# Nanobody design review: mRNA interferase MazF

Target, mRNA interferase MazF from the Rhizobium/Agrobacterium group: MKRGDVVTVILSSDLGKPRPAVVVQTDSMTESQLRTLLVCPITSFSSGPSIFRVPVEPTSTNGLKLQSEVMVDKISPASRQRIGDVIGTFDDVTMRRVERSMALALGFAG

Starting nanobody, numbered sequentially along the chain: EVQLVESGGGLVQAGGSLRLSCVASGIDLGLRIIAWYRQPPGNERDWVATIPGDKTYYADSVKGRFTVSRDNAKNTLYLQMNSLEPEDTATYYCWDFKTNIWGQGTLVTVSS

Predicted complex (target, then binder):
């Protein structure tokens, strides 16, 4: 499991529904003793345009089946026990868009 | 290796009830996160319910009508479906969250 992997997660805010999420933390943090990983959940429901949401198309490599958005505004820790299998990986272009959106959300842009 | 086998599907009239079974091998269901999904004809798989430990979560479309239970001695998960409607017509699958393994499915047809 590495940064940019798309995984299935069960987050407490999702009321038990499994959903895709992208791993956004650095790989050295993933290989540490920490019990959680930082993920951004992915939704197929659009709430309208936002710089804190990254639209993504389904591809054969990213494991998504529907037009989706990465929800950068909902970056969350996920327990390792609540992270399922890797279903795909985002390409570098997509990950740069996610990174830029995170920088804006966390106040690093500017 | 993990294997999941669904059974109990069939034809039922609207308003009726049906109980599906999911028998597991290669895992102990007692502490596993397992989910029920369904795939209506010509549509994508839809989430139905998740059993993560001692609390069960349901999709809004089935809440109050469907109940999931577990028999650990038989390593079996059940989906009790009551007040069935034609919109419940689908192939029903159980799914192991940890391994991403699906059963083969069991067909439920609800006639009006």
């Amino acid at each position: 499991m590495k940064r940019g992997d798309v995984v299935t997660v069960i987050l407490s805010s999702d009321l038990g529904k499994p959903r895709p999420a992208v791993v956004v933390q650095t790989d050295s943090m993933t290989e540490s003793q920490l019990r959680t990983l930082l993920v951004c959940p992915i939704t197929s429901f659009s709430s309208g345009p936002s710089i804190f949401r990254v639209p993504v198309e389904p591809t054969s490599t990213n494991g998504l089946k529907l037009q989706s958005e990465v929800m950068v505004d909902k970056i969350s820790p996920a327990s390792r026990q609540r992270i399922g299998d890797v279903i795909g990986t985002f390409d570098d272009v997509t990950m740069r868009r996610v990174e830029r959106s995170m920088a804006l959300a966390l106040g690093f842009a500017g | 290796e993990v294997q999941l086998v669904e059974s109990g599907g069939g034809l039922v009239q609207a308003g009726g009830s049906l109980r599906l079974s999911c028998v597991a091998s290669g895992i102990d269901l007692g502490l596993r996160i397992i989910a029920w999904y369904r795939q209506p004809p010509g549509n994508e798989r839809d989430w139905v319910a998740t059993i993560p430990g001692d609390k069960t979560y349901y999709a809004d479309s089935v809440k109050g009508r469907f109940t999931v239970s577990r028999d650990n001695a038989k390593n079996t998960l059940y989906l009790q479906m009551n007040s069935l409607e034609p919109e419940d017509t689908a192939t029903y699958y159980c799914w192991d969250f940890k391994t991403n393994i699906w059963g083969q499915g069991t067909l439920v047809t609800v006639s009006s």

All structures and binding outcomes here were computed from modelled interfaces, not measured.

## 1. p.Tyr57Asn

The predicted effect of p.Tyr57Asn on binding, judged against the parent sequence (the best design so far), was neutral. In the binder's CDR2, Tyr57 had rested on target Leu15 and Gly16, whereas the smaller asparagine only grazed Leu15. New contacts elsewhere, including a salt bridge from binder Lys98 to target Asp85, may have compensated. The replacement was not kept.

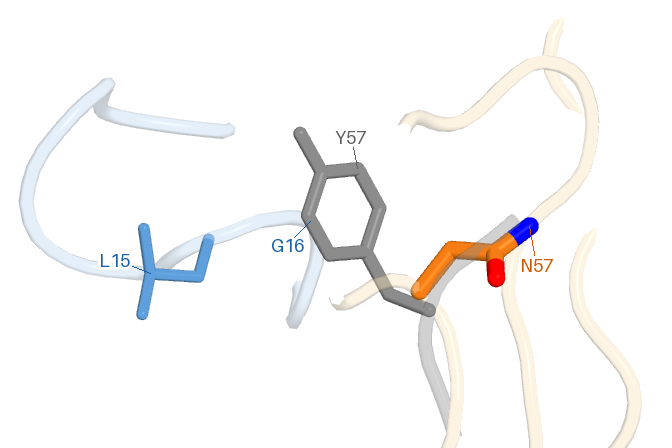
The p.Tyr57Asn replacement beside target Leu15 and Gly16, with the old side chain gray, the new one orange and target residues blue. These views use one predicted model apiece and draw its polar contacts as dashes; the text counts only contacts that most of the models share.

## 2. p.Thr50Gln

The prediction was that p.Thr50Gln greatly weakened binding. Thr50, in CDR2, had sat against target Gly16 and hydrogen-bonded to its backbone. With glutamine, the binder could not be placed reliably. Glutamine also forms hydrogen bonds, but was probably too long for so close an approach to the target's main chain. Thr50 stayed.

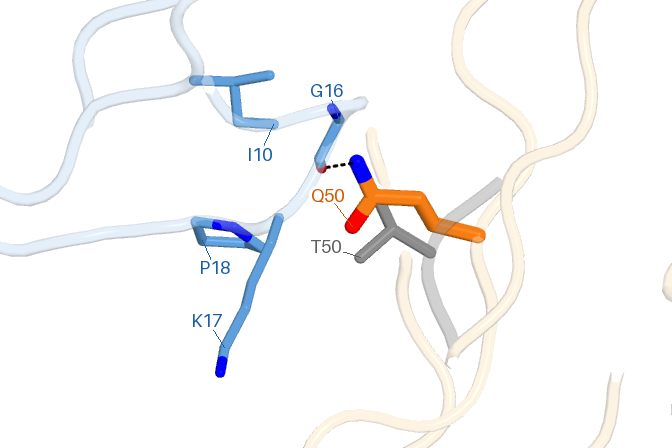
The p.Thr50Gln replacement with target Ile10, Gly16, Lys17 and Pro18.

## 3. p.Phe97Tyr

In predicted binding, the p.Phe97Tyr candidate fell far short of the parent sequence. Phe97, in CDR3, had nestled between two target segments, Thr8 to Ile10 and Arg82 to Gly84. Tyrosine gave no dependable binding arrangement, suggesting that this site lacked room or a partner for the added hydroxyl. It was dropped.

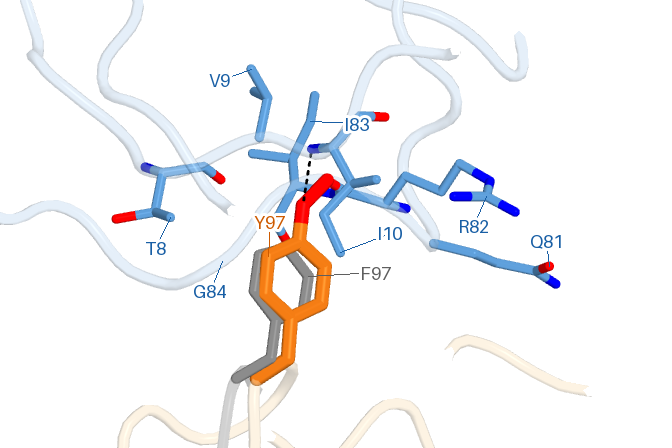
The p.Phe97Tyr replacement among target Thr8, Ile10, Arg82 and Gly84.

## 4. p.Phe97Trp

Next came p.Phe97Trp, which was predicted to worsen binding sharply. The model no longer settled on a complex. Tryptophan's double ring probably exceeded the space phenylalanine had occupied between target Ile10 and Arg82, and the parent sequence stood.

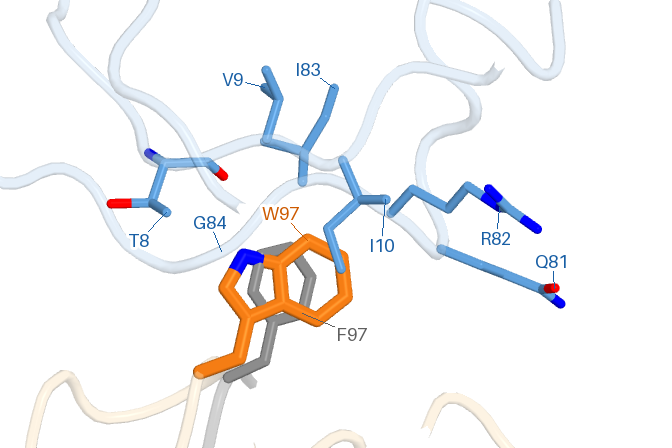
The p.Phe97Trp replacement among target Thr8, Ile10, Arg82 and Gly84.

## 5. p.Ile33Leu

The p.Ile33Leu candidate's predicted affinity sank below that of the parent sequence. Ile33, in CDR1, had leaned on target Ile10, but with leucine the binder's placement became uncertain. The two side chains are equally large and similarly hydrophobic, so moving the branch away from the backbone may have been the problem. Isoleucine remained.

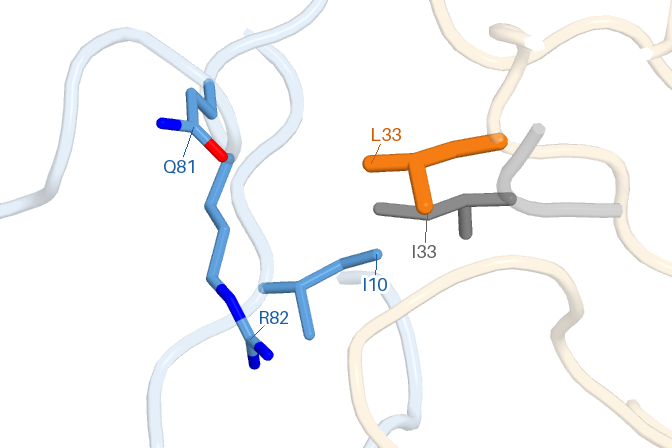
The p.Ile33Leu replacement near target Ile10, Gln81 and Arg82.

## 6. p.Lys98Ile

In the model, p.Lys98Ile rendered the binder less potent at binding the target. Lys98, in CDR3, had hydrogen-bonded to the backbone of target Ile83. Isoleucine's side chain has neither a donor nor a charge, which may explain why no trustworthy complex emerged. The replacement was discarded.

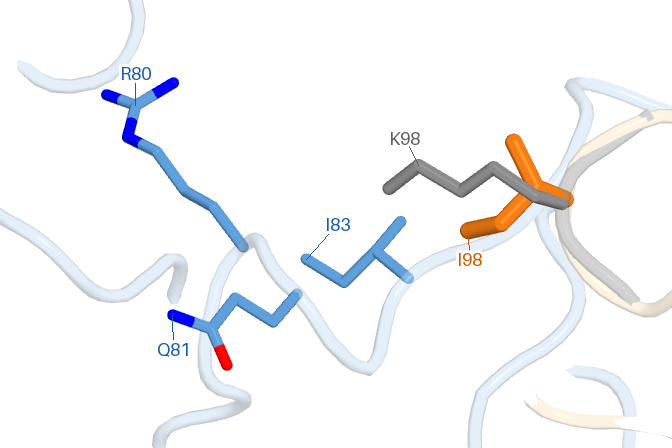
The p.Lys98Ile replacement near target Arg80, Gln81 and Ile83.

## 7. p.Ile33Thr

The computed effect of p.Ile33Thr on binding was neutral. Threonine only brushed target Ile10, and binder Thr50 lost its packing against target Gly16. Meanwhile, binder Lys98 paired with target Asp85, and binder Asn100 reached target Ile87. Threonine shares isoleucine's branching at the beta carbon, which may be why it was tolerated where leucine was not. The parent sequence was retained.

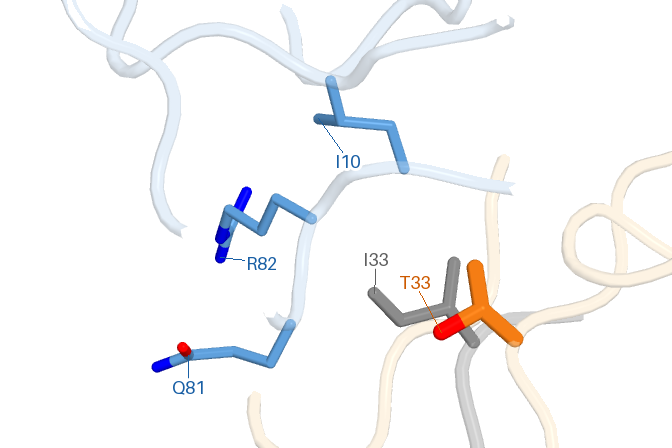
The p.Ile33Thr replacement near target Ile10, Gln81 and Arg82.

## 8. p.Tyr57Phe

The expectation from the model was that p.Tyr57Phe left binding essentially unchanged. Phenylalanine covered target Leu15 and Gly16 as tyrosine had, so the hydroxyl appeared dispensable. Binder Lys98 again gained a salt bridge and a backbone hydrogen bond to target Asp85, without net benefit. Tyr57 stayed.

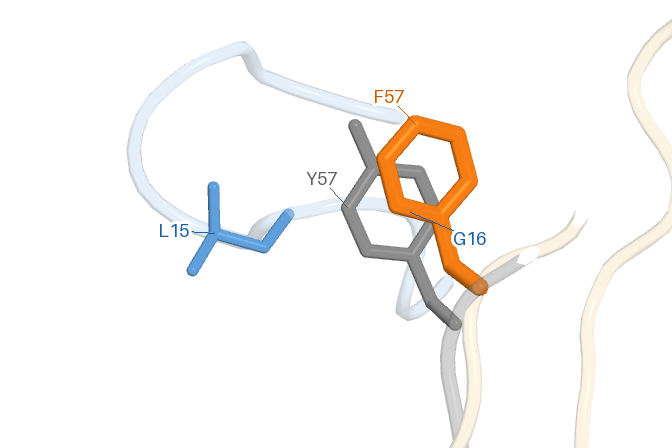
The p.Tyr57Phe replacement beside target Leu15 and Gly16.

## 9. p.Pro52Leu

In predicted binding, the p.Pro52Leu candidate far outperformed the parent sequence. Pro52, in CDR2, had scarcely reached target Arg82, while leucine packed against both Arg82 and Ile10. The longer hydrophobic side chain probably filled a gap at the interface, since even a charged arginine offers a nonpolar stem to lean on. This candidate became the parent sequence.

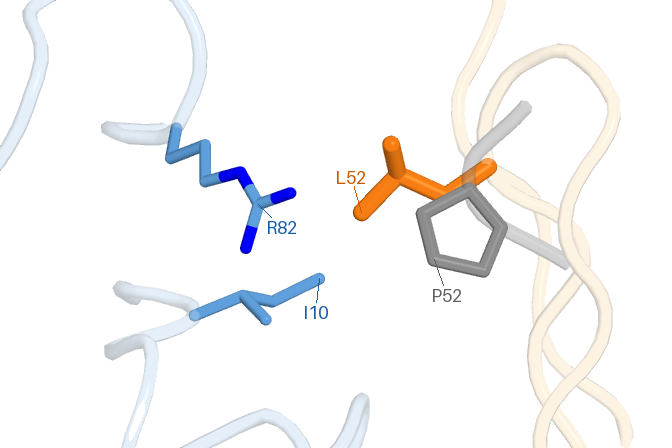
The p.Pro52Leu replacement with target Ile10 and Arg82.

## 10. p.Ile33Pro

The following candidate carried p.Ile33Pro, which was predicted to worsen binding. In the new parent sequence, Ile33 only skimmed target Ile10 and Gln81. Proline kept a faint touch on Ile10, and binder Lys98 gained a hydrogen bond to the backbone of target Arg80. These small shifts did not explain the decline, though proline may have strained the binder's backbone. It was not adopted.

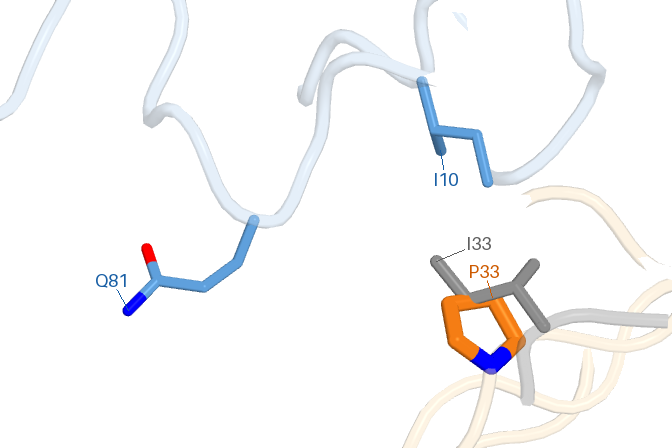
The p.Ile33Pro replacement near target Ile10 and Gln81.

## 11. p.Tyr57Arg

The p.Tyr57Arg candidate's computed affinity dropped below that of the parent sequence. Arginine still lay against target Leu15 and Gly16, but binder Leu52 lost its contact with target Arg82. The long, positive side chain may have unsettled CDR2 in a way the uncharged replacements had not. Tyrosine was kept.

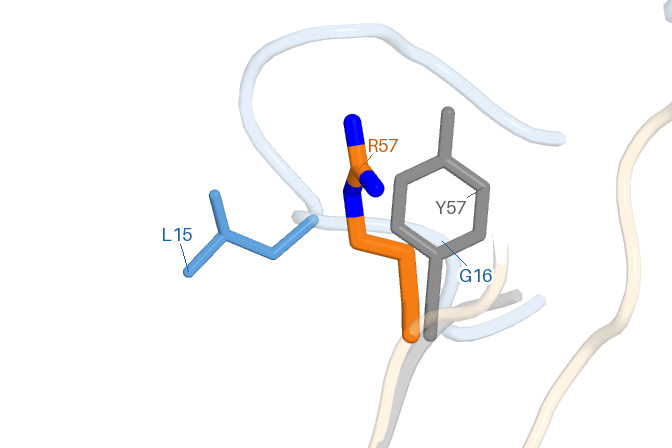
The p.Tyr57Arg replacement beside target Leu15 and Gly16.

## 12. p.Phe97Leu

By prediction, p.Phe97Leu rendered the binder much more potent at binding the target. Leucine kept phenylalanine's contacts with target Thr8, Ile10, Arg82 and Gly84 but gave up Val9, Pro18 and Ile83. Binder Ile33 now packed against target Arg82. The smaller side chain may have let the surrounding residues seat better, with fit mattering more than breadth of contact. This candidate, carrying Leu52 and Leu97, became the parent sequence.

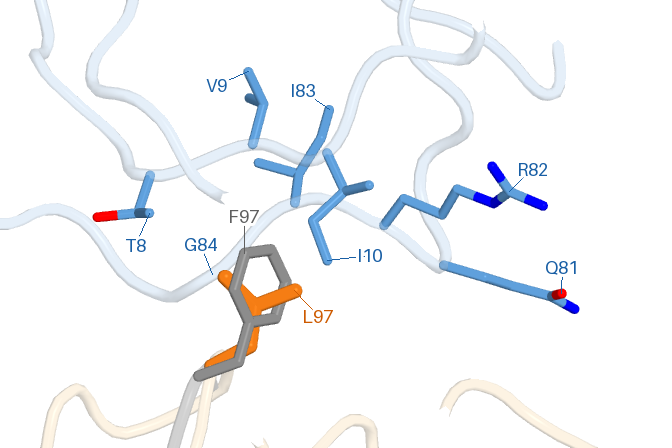
The p.Phe97Leu replacement among target Thr8, Ile10, Arg82 and Gly84.

## 13. p.Leu97Tyr

The predicted effect of p.Leu97Tyr on binding was a large reduction. Leucine's fit among target Thr8, Ile10, Arg82 and Gly84 gave way to an uncertain complex. Tyrosine had now fared badly both with and without binder Leu52, pointing again to a site intolerant of its bulk or polarity. Leu97 remained.

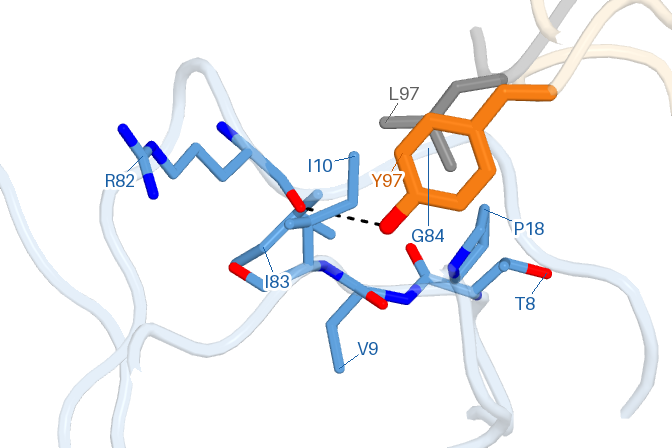
The p.Leu97Tyr replacement among target Thr8, Ile10, Arg82 and Gly84.

## 14. p.Tyr57His

The model suggested that p.Tyr57His left binding about the same. Histidine preserved the packing on target Leu15 and Gly16 and added a hydrogen bond to the Leu15 backbone. That bond may have done little more than replace one with water. The parent sequence was unchanged.

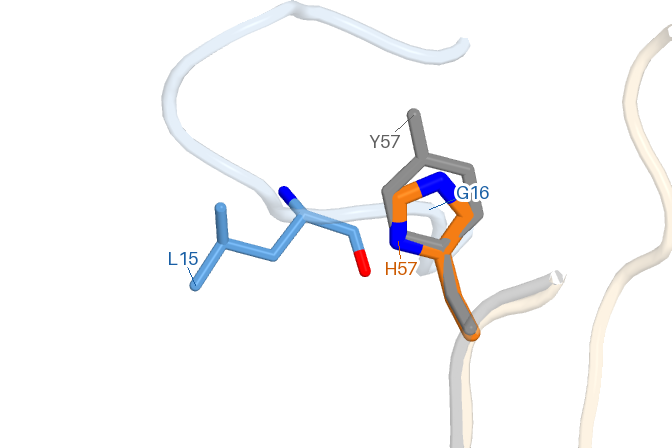
The p.Tyr57His replacement beside target Leu15 and Gly16.

## 15. p.Lys98Leu

The p.Lys98Leu candidate's modelled binding badly underperformed that of the parent sequence. By now Lys98 engaged target Asp85 through packing, a salt bridge and a hydrogen bond between the backbones. Leucine kept only the backbone bond, and binder Asn100 lost touch with target Ile87. Together with the isoleucine result, this suggested a need for lysine's charged, hydrogen-bonding tip, and lysine was retained.

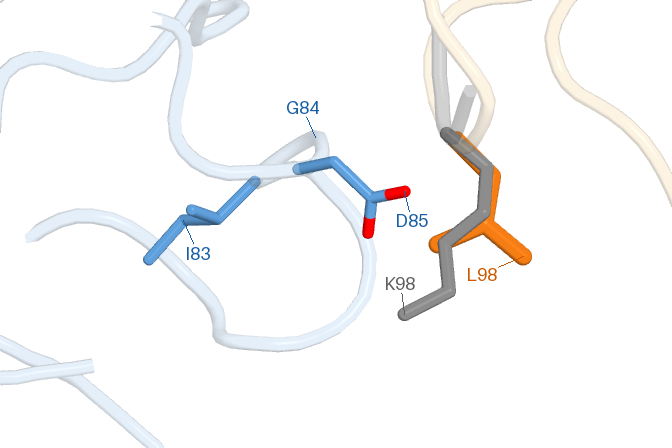
The p.Lys98Leu replacement near target Ile83, Gly84 and Asp85.

## 16. p.Leu97Arg

Then came p.Leu97Arg, which was expected to worsen binding severely. No credible placement of the binder was found. Leucine's site would have had to take a long, positive side chain between target Ile10 and the like-charged Arg82, a probable mismatch in both size and charge. The candidate was set aside.

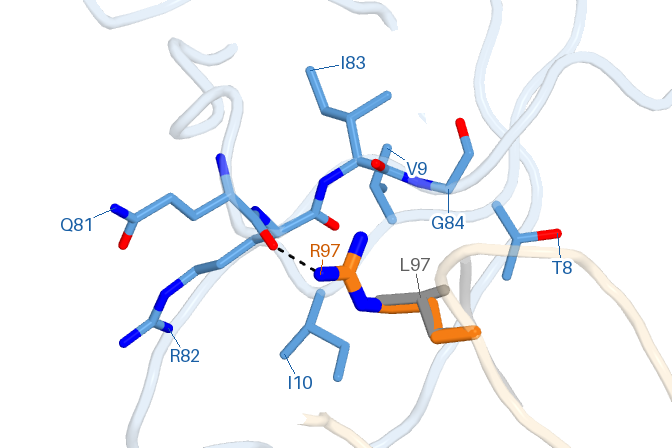
The p.Leu97Arg replacement among target Thr8, Ile10, Arg82 and Gly84.

## 17. p.Leu97Ile

The p.Leu97Ile candidate's predicted affinity sank far below that of the parent sequence. Isoleucine touched target Thr8, Val9 and Ile10 but no longer reached Arg82 or Gly84. Binder Leu52 lost target Ile10, binder Asn100 lost target Ile87, and the salt bridge to target Asp85 disappeared. Branching close to the backbone apparently kept the side chain from spanning both walls of the site. Leucine stayed.

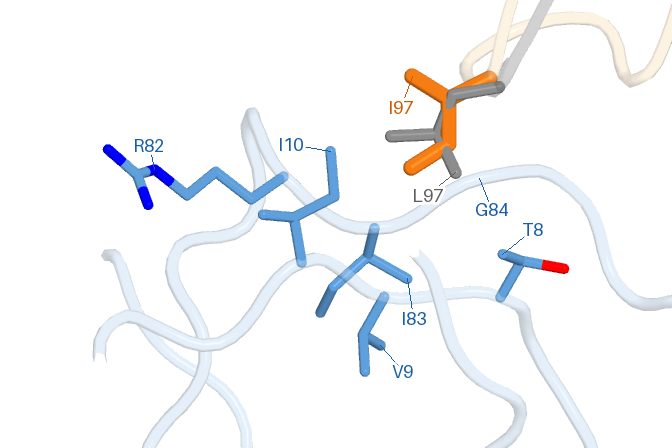
The p.Leu97Ile replacement among target Thr8, Val9, Ile10, Arg82 and Gly84.

## 18. p.Leu97Thr

In the model, p.Leu97Thr rendered the binder far less potent at binding the target, and the complex was poorly defined. Threonine is beta-branched like isoleucine, but smaller and polar, so it probably could not bridge target Ile10 and Arg82 as leucine had. It was not carried forward.

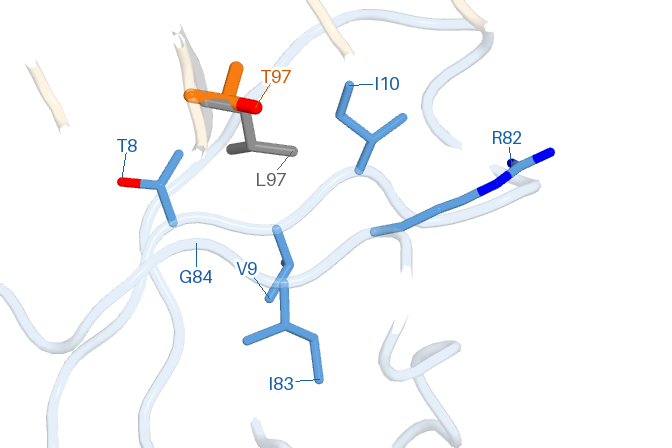
The p.Leu97Thr variant laid onto the earlier design's pose, with target Thr8, Ile10, Arg82 and Gly84.

## The final design and the target's preferences

The best design was p.Pro52Leu/p.Phe97Leu, with a confidently modelled interface and far better predicted binding than the starting nanobody.

Final sequence: EVQLVESGGGLVQAGGSLRLSCVASGIDLGLRIIAWYRQPPGNERDWVATILGDKTYYADSVKGRFTVSRDNAKNTLYLQMNSLEPEDTATYYCWDLKTNIWGQGTLVTVSS

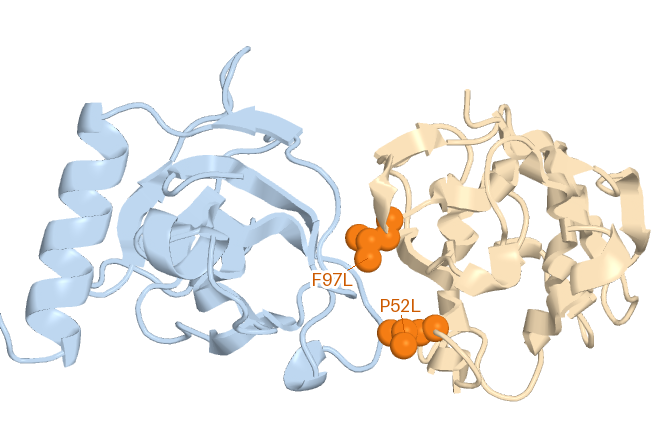
The final complex, with the target pale blue, the binder pale orange and the side chains changed by p.Pro52Leu/p.Phe97Leu as orange spheres.

The predictions favored leucine at binder positions 52 and 97, both packed against target Ile10 and Arg82. Position 97 appeared to need a hydrophobic side chain able to span the site without crowding it. Phenylalanine was second best, while tyrosine, tryptophan, arginine, isoleucine and threonine all fared far worse.

Around this core, the models favored a short hydrogen-bonding side chain, binder Thr50, at the target's Gly16 backbone, and a positive one, binder Lys98, at target Asp85. Binder Trp47 covered target Gly16 to Pro18, Trp95 met Thr8 and Pro18, and Asn100 met Ile87, though none of these binder residues was varied. Binder position 33 accepted beta-branched isoleucine or threonine, and position 57 accepted tyrosine, phenylalanine, histidine or asparagine. Beyond position 97, the predictions argued against leucine or proline at 33, glutamine at 50, arginine at 57 and aliphatic replacements for Lys98.